Antibody replacements at a helical site on fungal profilin

This site on profilin, from Fungi incertae sedis, poses a problem of mixed chemistry. Its largely helical surface sets aromatic and aliphatic side chains among polar groups and charges of both signs, so a binder has to cover the nonpolar parts while compensating any polar group it removes from water. All structures and outcomes here are predictions, and none draws on a binding measurement.

Target sequence: MSWQAYVDSNLLGTGHVSQAAIYGLNGGEWAKSAGFQLNANEVKEITDAFSNSQAVLASGVHVNGVKYLTIRAEENLIYAKKGAEGICIAKTNQAFLVGTYKEGIQPGNCNKVVEGLADYLKSTGY

Starting antibody Fv: VH: QVQLVQSGAEVKKPGASVKVSCKAFGYTFTNYTLHWVRQAPGQGLEWVGWISAGSGATNYAQKFQGRVTMTRDTSISTAYMELSRLRSDDTAVYYCARYPAPGDDEAIWGQGTMVTVSS VL: DIQMTQSPSSVSASVGDRVTIACRASESVYNPLNWYQQRPGKAPQLLIYANDKLGSGVPSRFSGSGSGTDFTLTINSLQPEDFATYYCQQLFGFGKTFGGGTKLEIK

Predicted starting complex, target first:
């Protein structure tokens, strides 16, 4: 099963995630939905936040050119919002997953889908 | 050839502990996670937990939290499951398994280890 | 933990029949869901992984389908070697729970 299939099927295909991506912790892009891109500064901001959340909690987190207000940031998890939109970022052993939601999608359902796939990947050794 | 070989059958008394081993052959042990699954006689399958062979990280079914410990020794490609404070209803065949993963669609099961708990 | 309810608990069928086995989850499972075959006295063997992918060496008469809370295993044109017990397992939730099993017996 390709990494693009995880984005297309396990994230987007649930109907609970608007845009999605999988990036290696080293910054490599493994897969993404159309129109989604993290630049090098955004990747670094996210990976730094897993080690030290102080900056993103103070100033927000930037994803695909959009600034989100950080609601929660922990070693393996970032939740952030912009009005009725938001993101869930979950860390695995080798990667991080990003899922976004728009108005009409319940944030909890997006979180469940992203975190569930992250946990599954950890259970396989990723 | 890829295989998982488990330690032999055990007979234990209630209150004791048992440690089952699972030795991996034919693949890079530290790249994978091993699951432990048990089956009581005449019953269904029950998930016990998993261990990452690379990092040693574990995840245990809530039912076994506090009684199970999973470890591994990467120098001999061997995973272990230890279950403490044994009860008669812990009598089961215990399996280790490597599940399919990204880039590897093969599942491998150990032969099973019968653990009998009786007074 | 997500509870998996398998039905039926047993089914009698003849060689050549089409058999459908169901698993229902207590809450949505967003991939993966696996199916296993277990013959008496043997370790389980993977049939289906990731909802609908055939395991290595598994005959194409086996298929998996479903999403959300409802999942099915279908065996088309049942063969003598297919008489066994079948289990589903969800790997989405924190606990990786199995269904209770379905015993497929010869009629």
């Amino acid at each position: 099963m390709s990494w693009q299939a995880y984005v297309d099927s396990n994230l987007l295909g649930t109907g609970h995630v608007s845009q999605a991506a999988i990036y290696g912790l080293n910054g490599g892009e493994w897969a993404k939905s159309a129109g989604f891109q993290l630049n090098a500064n955004e990747v670094k901001e996210i990976t730094d936040a897993f080690s030290n959340s102080q900056a993103v909690l103070a100033s927000g987190v930037h994803v695909n050119g959009v600034k989100y207000l950080t609601i929660r940031a922990e070693e393996n998890l970032i939740y952030a919002k912009k009005g009725a939109e938001g993101i869930c970022i979950a860390k695995t052993n080798q990667a991080f997953l990003v899922g976004t939601y728009k108005e009409g999608i319940q944030p909890g359902n997006c979180n469940k889908v992203v975190e569930g796939l992250a946990d599954y990947l950890k259970s396989t050794g990723y | 050839q890829v295989q998982l070989v488990q330690s032999g059958a055990e007979v234990k008394k209630p209150g004791a502990s048992v440690k089952v081993s699972c030795k991996a052959f034919g693949y890079t042990f530290t790249n994978y996670t091993l699951h432990w699954v048990r089956q009581a006689p005449g019953q269904g399958l029950e998930w016990v937990g998993w261990i990452s062979a690379g990092s040693g990280a574990t995840n245990y079914a809530q039912k076994f939290q506090g009684r199970v410990t999973m470890t591994r020794d990467t120098s001999i490609s061997t995973a272990y499951m230890e279950l403490s404070r044994l009860r008669s209803d812990d009598t089961a065949v215990y399996y280790c398994a490597r599940y399919p993963a990204p880039g590897d669609d093969e599942a491998i099961w150990g032969q099973g280890t019968m653990v009998t708990v009786s007074s | 933990d997500i509870q998996m309810t398998q039905s039926p608990s047993s089914v009698s069928a003849s060689v050549g029949d089409r058999v459908t086995i169901a698993c229902r989850a207590s809450e949505s499972v967003y991939n993966p869901l696996n199916w296993y075959q277990q013959r008496p006295g043997k370790a389980p063997q993977l049939l289906i992984y990731a909802n609908d992918k055939l395991g290595s060496g598994v005959p194409s008469r086996f298929s998996g389908s479903g999403s959300g809370t409802d999942f099915t295993l279908t065996i088309n044109s049942l063969q003598p070697e297919d008489f066994a017990t079948y289990y589903c397992q969800q790997l989405f939730g924190f606990g990786k729970t199995f269904g209770g099993g379905t015993k497929l017996e010869i009629k």

Numbering runs sequentially along each chain. Antibody residues are marked heavy or light, and unmarked residues belong to profilin. Each design is made from, and compared with, the parent sequence, meaning the best so far.

Design 1. Changing heavy proline 102 to glycine makes predicted affinity fall sharply. In the parent sequence, this CDR-H3 proline nestles against target Trp3, Tyr6, Leu121, Thr124 and Tyr126, whereas the variant cannot be placed reliably. Glycine probably costs both nonpolar contact and loop rigidity.

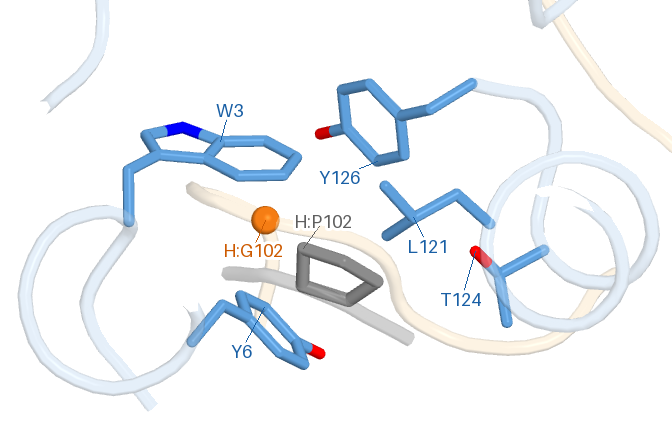
Heavy proline 102 to glycine beside target Trp3, Tyr6 and Tyr126, with the old side chain gray, the new residue orange and the target blue. In every panel, a dashed line is a polar contact in that particular model; the text counts only contacts that most of the models share.

Design 2. With heavy tryptophan 50 to phenylalanine and light tyrosine 30 to isoleucine, predicted affinity falls steeply. The tryptophan lies against target Lys122 and Ser123, while the tyrosine covers Thr14, His16 and Val113 and hydrogen-bonds to His16. Both replacements shrink a contacting side chain, but the new binding geometry is uncertain and neither can be blamed alone.

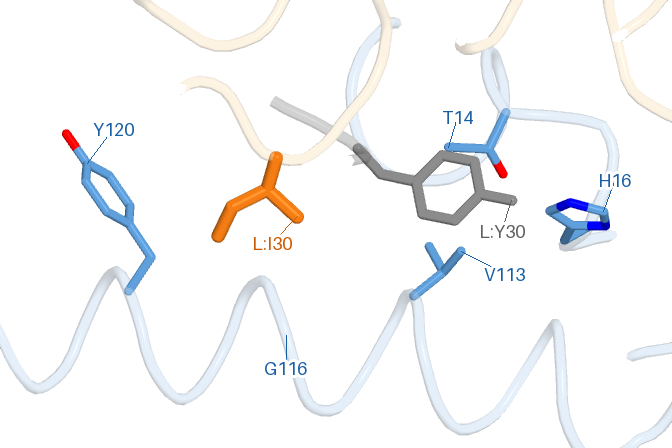
Light tyrosine 30 to isoleucine near target Thr14, His16 and Val113.

Design 3. Light lysine 96 to serine brings a large fall in predicted affinity. This CDR-L3 lysine forms a salt bridge with target Asp119, which short, neutral serine cannot reproduce. That loss is the likely cause, though no dependable complex emerges to confirm it.

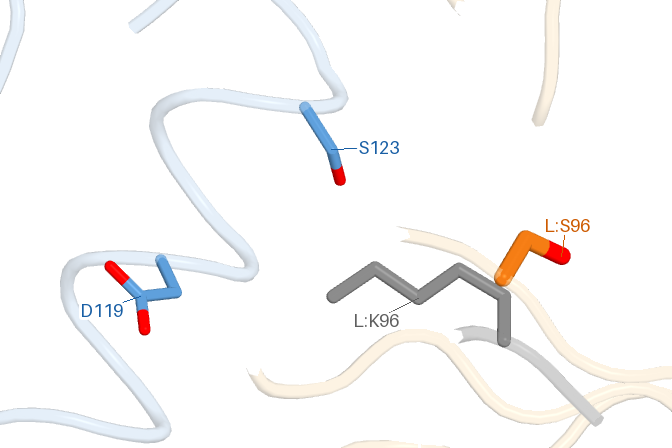
Light lysine 96 to serine beside target Asp119 and Ser123.

Design 4. The replacement is heavy proline 100 to tryptophan, and predicted affinity falls heavily. The proline only grazes target Tyr120 and Thr124, and the variant's position is unresolved. Lost contact explains little, so the indole may instead crowd or reshape CDR-H3.

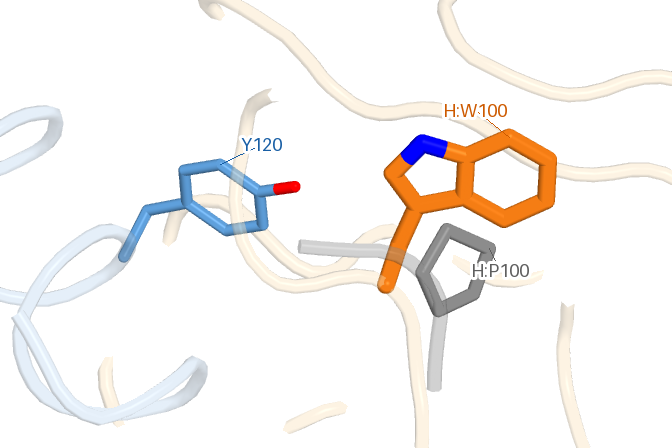
Heavy proline 100 to tryptophan, overlaid on the parent pose near target Tyr120.

Design 5. Heavy tyrosine 32 to glutamine leaves predicted affinity essentially unchanged. The CDR-H1 tyrosine merely brushes target Thr124 and glutamine makes no lasting contact, suggesting that the ring contributes little. The parent sequence keeps its tyrosine.

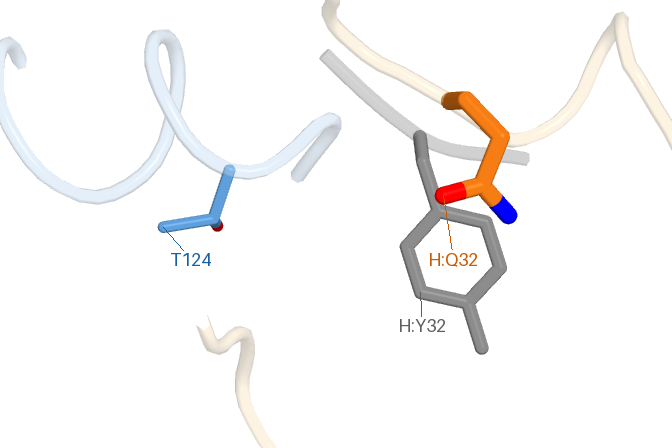
Heavy tyrosine 32 to glutamine near target Thr124.

Design 6. Pairing light tyrosine 30 to arginine with light phenylalanine 92 to valine makes predicted affinity fall sharply. The two rings share target Val113, and the phenylalanine also meets Lys112 and Gly116. The variant has no trustworthy placement. Lost aromatic packing and a positive charge near Lys112 are both plausible causes.

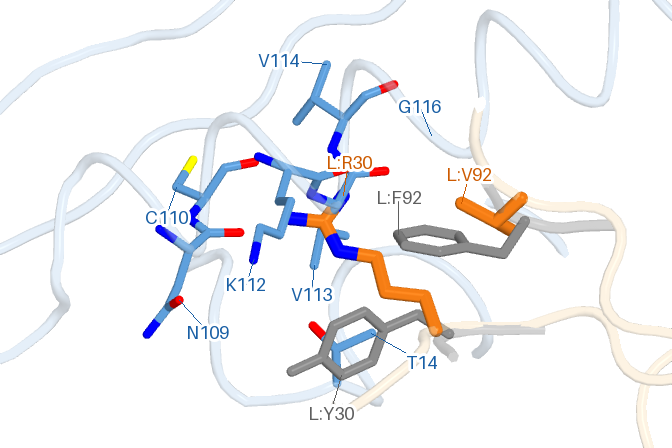
Light tyrosine 30 to arginine and phenylalanine 92 to valine, overlaid on the parent pose near target Thr14, Lys112 and Val113.

Design 7. With light phenylalanine 94 to lysine, predicted affinity rises substantially, and this becomes the parent sequence. Both side chains make only marginal contact with target Asp119, so the contacts do not explain the gain. Lysine may offer longer-range attraction to that carboxylate, or suit a watery edge better than a hydrophobic ring does.

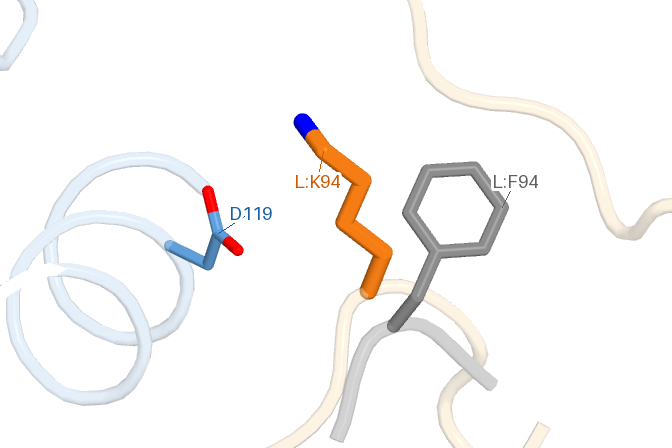
Light phenylalanine 94 to lysine beside target Asp119.

Design 8. Heavy serine 55 to threonine comes with light glutamate 27 to arginine, and predicted affinity falls far. The serine hardly reaches target Asn93, while the glutamate forms a salt bridge with Lys112. Turning that attraction into repulsion seems the likelier cause, but the replacements are not separated and the modelled complex is unreliable.

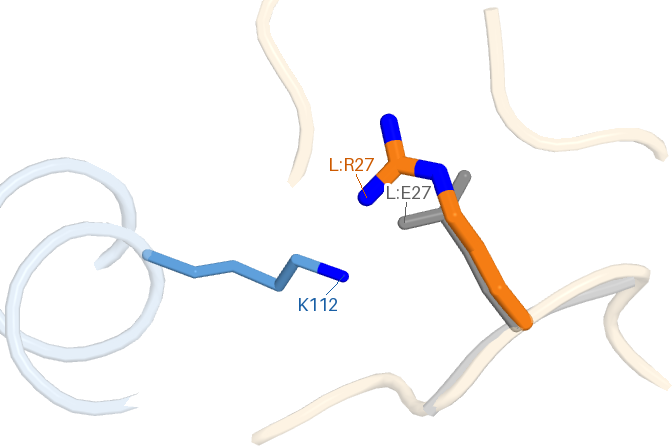
Light glutamate 27 to arginine, overlaid on the parent pose beside target Lys112.

Design 9. Light tyrosine 30 to leucine and light leucine 91 to tyrosine together produce a steep fall in predicted affinity. The first removes the ring from target Thr14, His16 and Val113, and the second adds bulk where leucine meets Tyr120. Either could disturb the fit, and no clear binding mode remains to inspect.

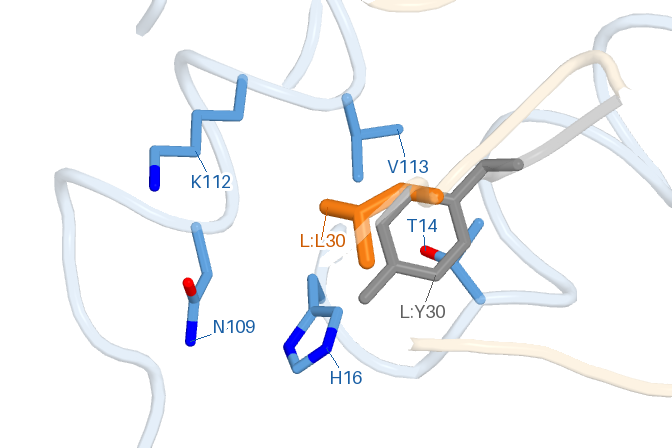
Light tyrosine 30 to leucine near target Thr14, His16 and Val113.

Design 10. After heavy tryptophan 50 to glutamate, predicted affinity falls sharply. Packing from this CDR-H2 position against target Lys122 and Ser123 dwindles to a faint touch on Ser123. The antibody shifts, heavy Thr33 changes hydrogen-bond partners, and heavy Pro102 loses Thr124. The new hydrogen bonds apparently cannot make up for the broad indole surface.

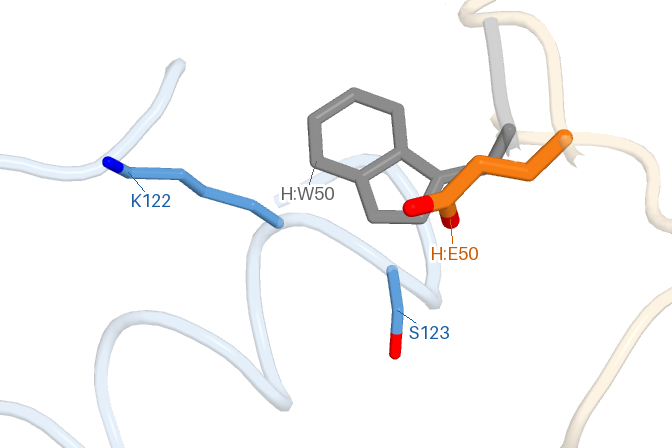
Heavy tryptophan 50 to glutamate beside target Lys122 and Ser123.

Design 11. Combining light glutamate 27 to arginine with light lysine 94 to leucine makes predicted affinity fall heavily. The salt-bridge partner of target Lys112 is gone, as is a positive charge near Asp119, and the pose is doubtful. The charge reversal shared with design 8 is suspect, though neither design isolates it.

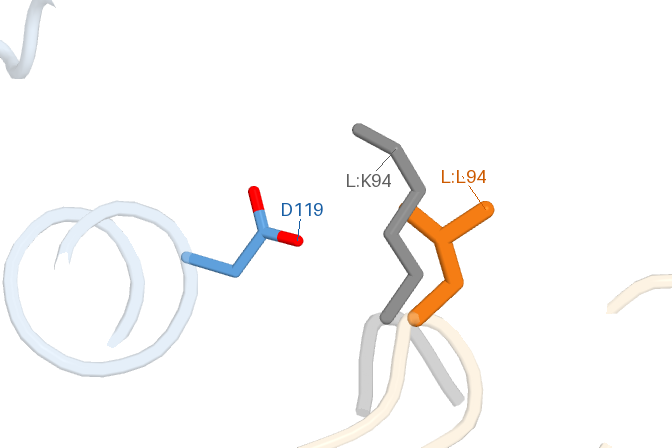
Light lysine 94 to leucine, overlaid on the parent pose near target Asp119.

Design 12. Heavy proline 102 to tyrosine causes a large fall in predicted affinity. Tyrosine keeps target Trp3, Tyr6 and Tyr126 and adds Met1 and Ser2, but loses Thr124. Heavy Thr33 also trades its hydrogen bond to the Ser123 backbone for one to Gly125. Together with the glycine result, this suggests that proline's compact, constrained shape matters more than reach.

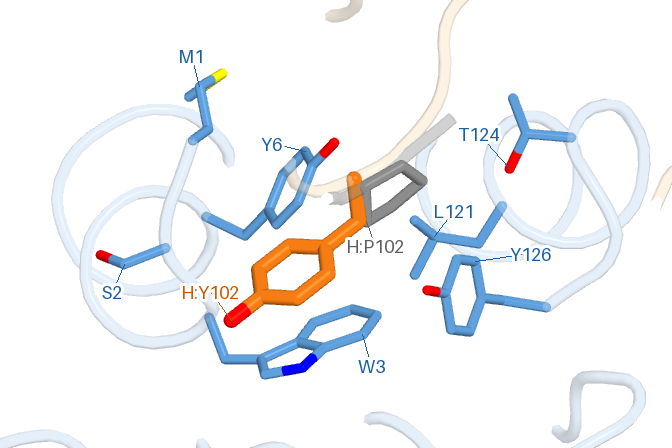
Heavy proline 102 to tyrosine among target Met1, Trp3, Tyr6 and Tyr126.

Design 13. With heavy threonine 33 to alanine and light asparagine 51 to alanine, predicted affinity rises, and both enter the parent sequence. Heavy Ala33 still rests on target Ser123 and Thr124 without threonine's hydrogen bond, while light position 51 has no persistent contact before or after. Elsewhere, light Asn31 gains a hydrogen bond to Asn10 and light Lys53 reaches Met1, but heavy Ala101 leaves Thr124 and light Tyr30 loses its bond to His16. A subtle reseating may explain the gain, which cannot be assigned to either replacement.

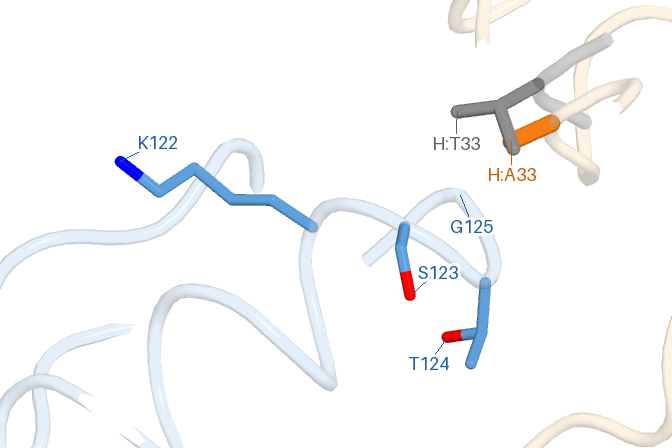
Heavy threonine 33 to alanine beside target Ser123, Thr124 and Gly125.

Design 14. Heavy proline 100 to tyrosine is paired with light lysine 96 to asparagine, and predicted affinity falls steeply. Tyrosine, like proline, only skims target Tyr120 and Thr124. The lysine is by now only loosely in touch with Asp119, Tyr120 and Ser123, and asparagine holds none of them. CDR-H3 gains contacts with Thr124 and Tyr126, while light Asn31 loses its bond to Asn10. Lost charge or altered loop shape may be responsible.

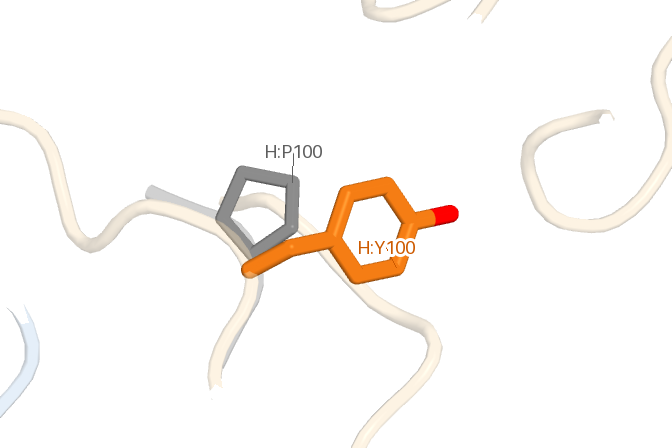
Heavy proline 100 to tyrosine, with no target residue close enough to draw.

Design 15. Heavy tryptophan 50 to aspartate makes predicted affinity fall sharply. No credible complex replaces the one in which the indole covers target Lys122 and Ser123. As with glutamate, an acid near that lysine seems a poor substitute for packing against it.

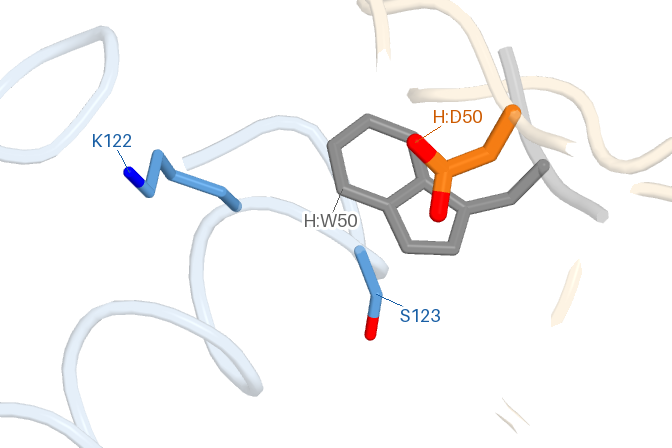
Heavy tryptophan 50 to aspartate beside target Lys122 and Ser123.

Design 16. Light proline 32 to tyrosine gives a rise in predicted affinity and is carried forward. Proline contacts only target Tyr120, whereas tyrosine also reaches Leu117 and Asn10 and hydrogen-bonds to the latter. Its ring and hydroxyl appear well matched to this mixed patch. Heavy Gly103 gains a backbone hydrogen bond with Met1, and light Lys96 regains its salt bridge to Asp119 as light Lys94 loses packing there.

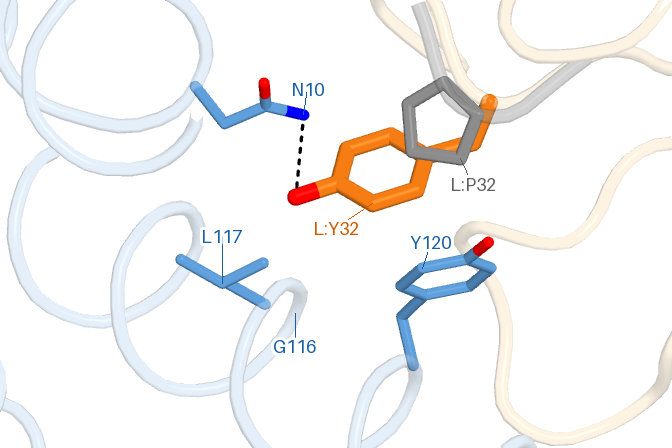
Light proline 32 to tyrosine among target Asn10, Leu117 and Tyr120.

Design 17. With light leucine 91 to tyrosine, predicted affinity falls far. The new ring keeps contact with target Tyr120 and adds a hydrogen bond to Asn10, and CDR-H3 gains some contacts. However, light Glu27 loses its salt bridge to Lys112, heavy Ala33 leaves Ser123, and heavy Pro102 leaves Thr124. The extra bulk probably disturbs the wider fit, consistent with design 9.

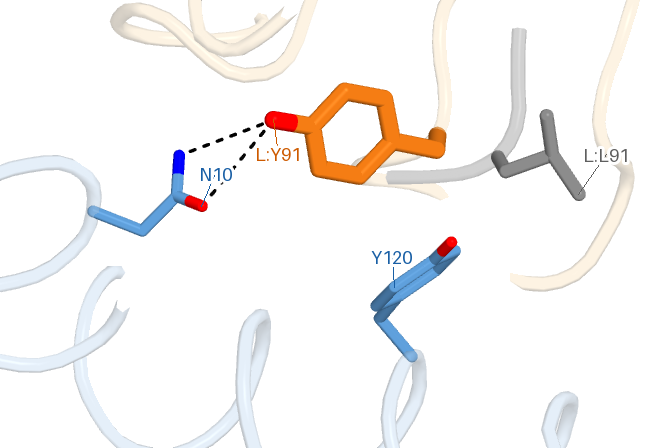
Light leucine 91 to tyrosine beside target Asn10 and Tyr120.

Design 16 is the best overall, with a confidently modelled interface and predicted affinity far above the start. It carries heavy threonine 33 to alanine and, in the light chain, proline 32 to tyrosine, asparagine 51 to alanine and phenylalanine 94 to lysine.

Final sequence: VH: QVQLVQSGAEVKKPGASVKVSCKAFGYTFTNYALHWVRQAPGQGLEWVGWISAGSGATNYAQKFQGRVTMTRDTSISTAYMELSRLRSDDTAVYYCARYPAPGDDEAIWGQGTMVTVSS VL: DIQMTQSPSSVSASVGDRVTIACRASESVYNYLNWYQQRPGKAPQLLIYAADKLGSGVPSRFSGSGSGTDFTLTINSLQPEDFATYYCQQLFGKGKTFGGGTKLEIK

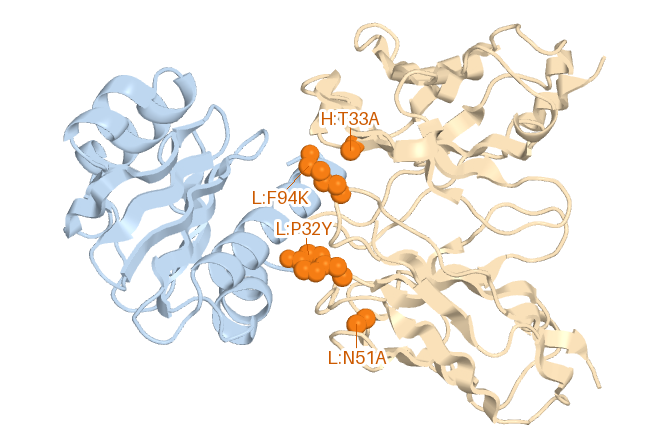
The final complex, with profilin pale blue, the antibody pale orange and side chains that differ from the start as orange spheres.

In the heavy chain, the predictions favor compact Pro102 against the target's Trp3, Tyr6 and Tyr126 cluster and broad Trp50 over Lys122 and Ser123. Small heavy Ala33 suffices beside Thr124, while heavy His35 hydrogen-bonds to the Ser123 backbone but is untested. In the light chain, they favor Tyr32 spanning target Asn10, Leu117 and Tyr120, moderately sized Leu91, and lysines at 94 and 96 near target Asp119. Light Glu27 opposite target Lys112 and the rings of light Tyr30 and Phe92 also look worth keeping, though that evidence comes only from paired replacements.

The predictions argue against acids at heavy 50, large aromatics at heavy 100, heavy 102 or light 91, and the loss of complementary charges. Added contacts do not by themselves raise predicted affinity, so each replacement is best judged by its effect on the whole interface.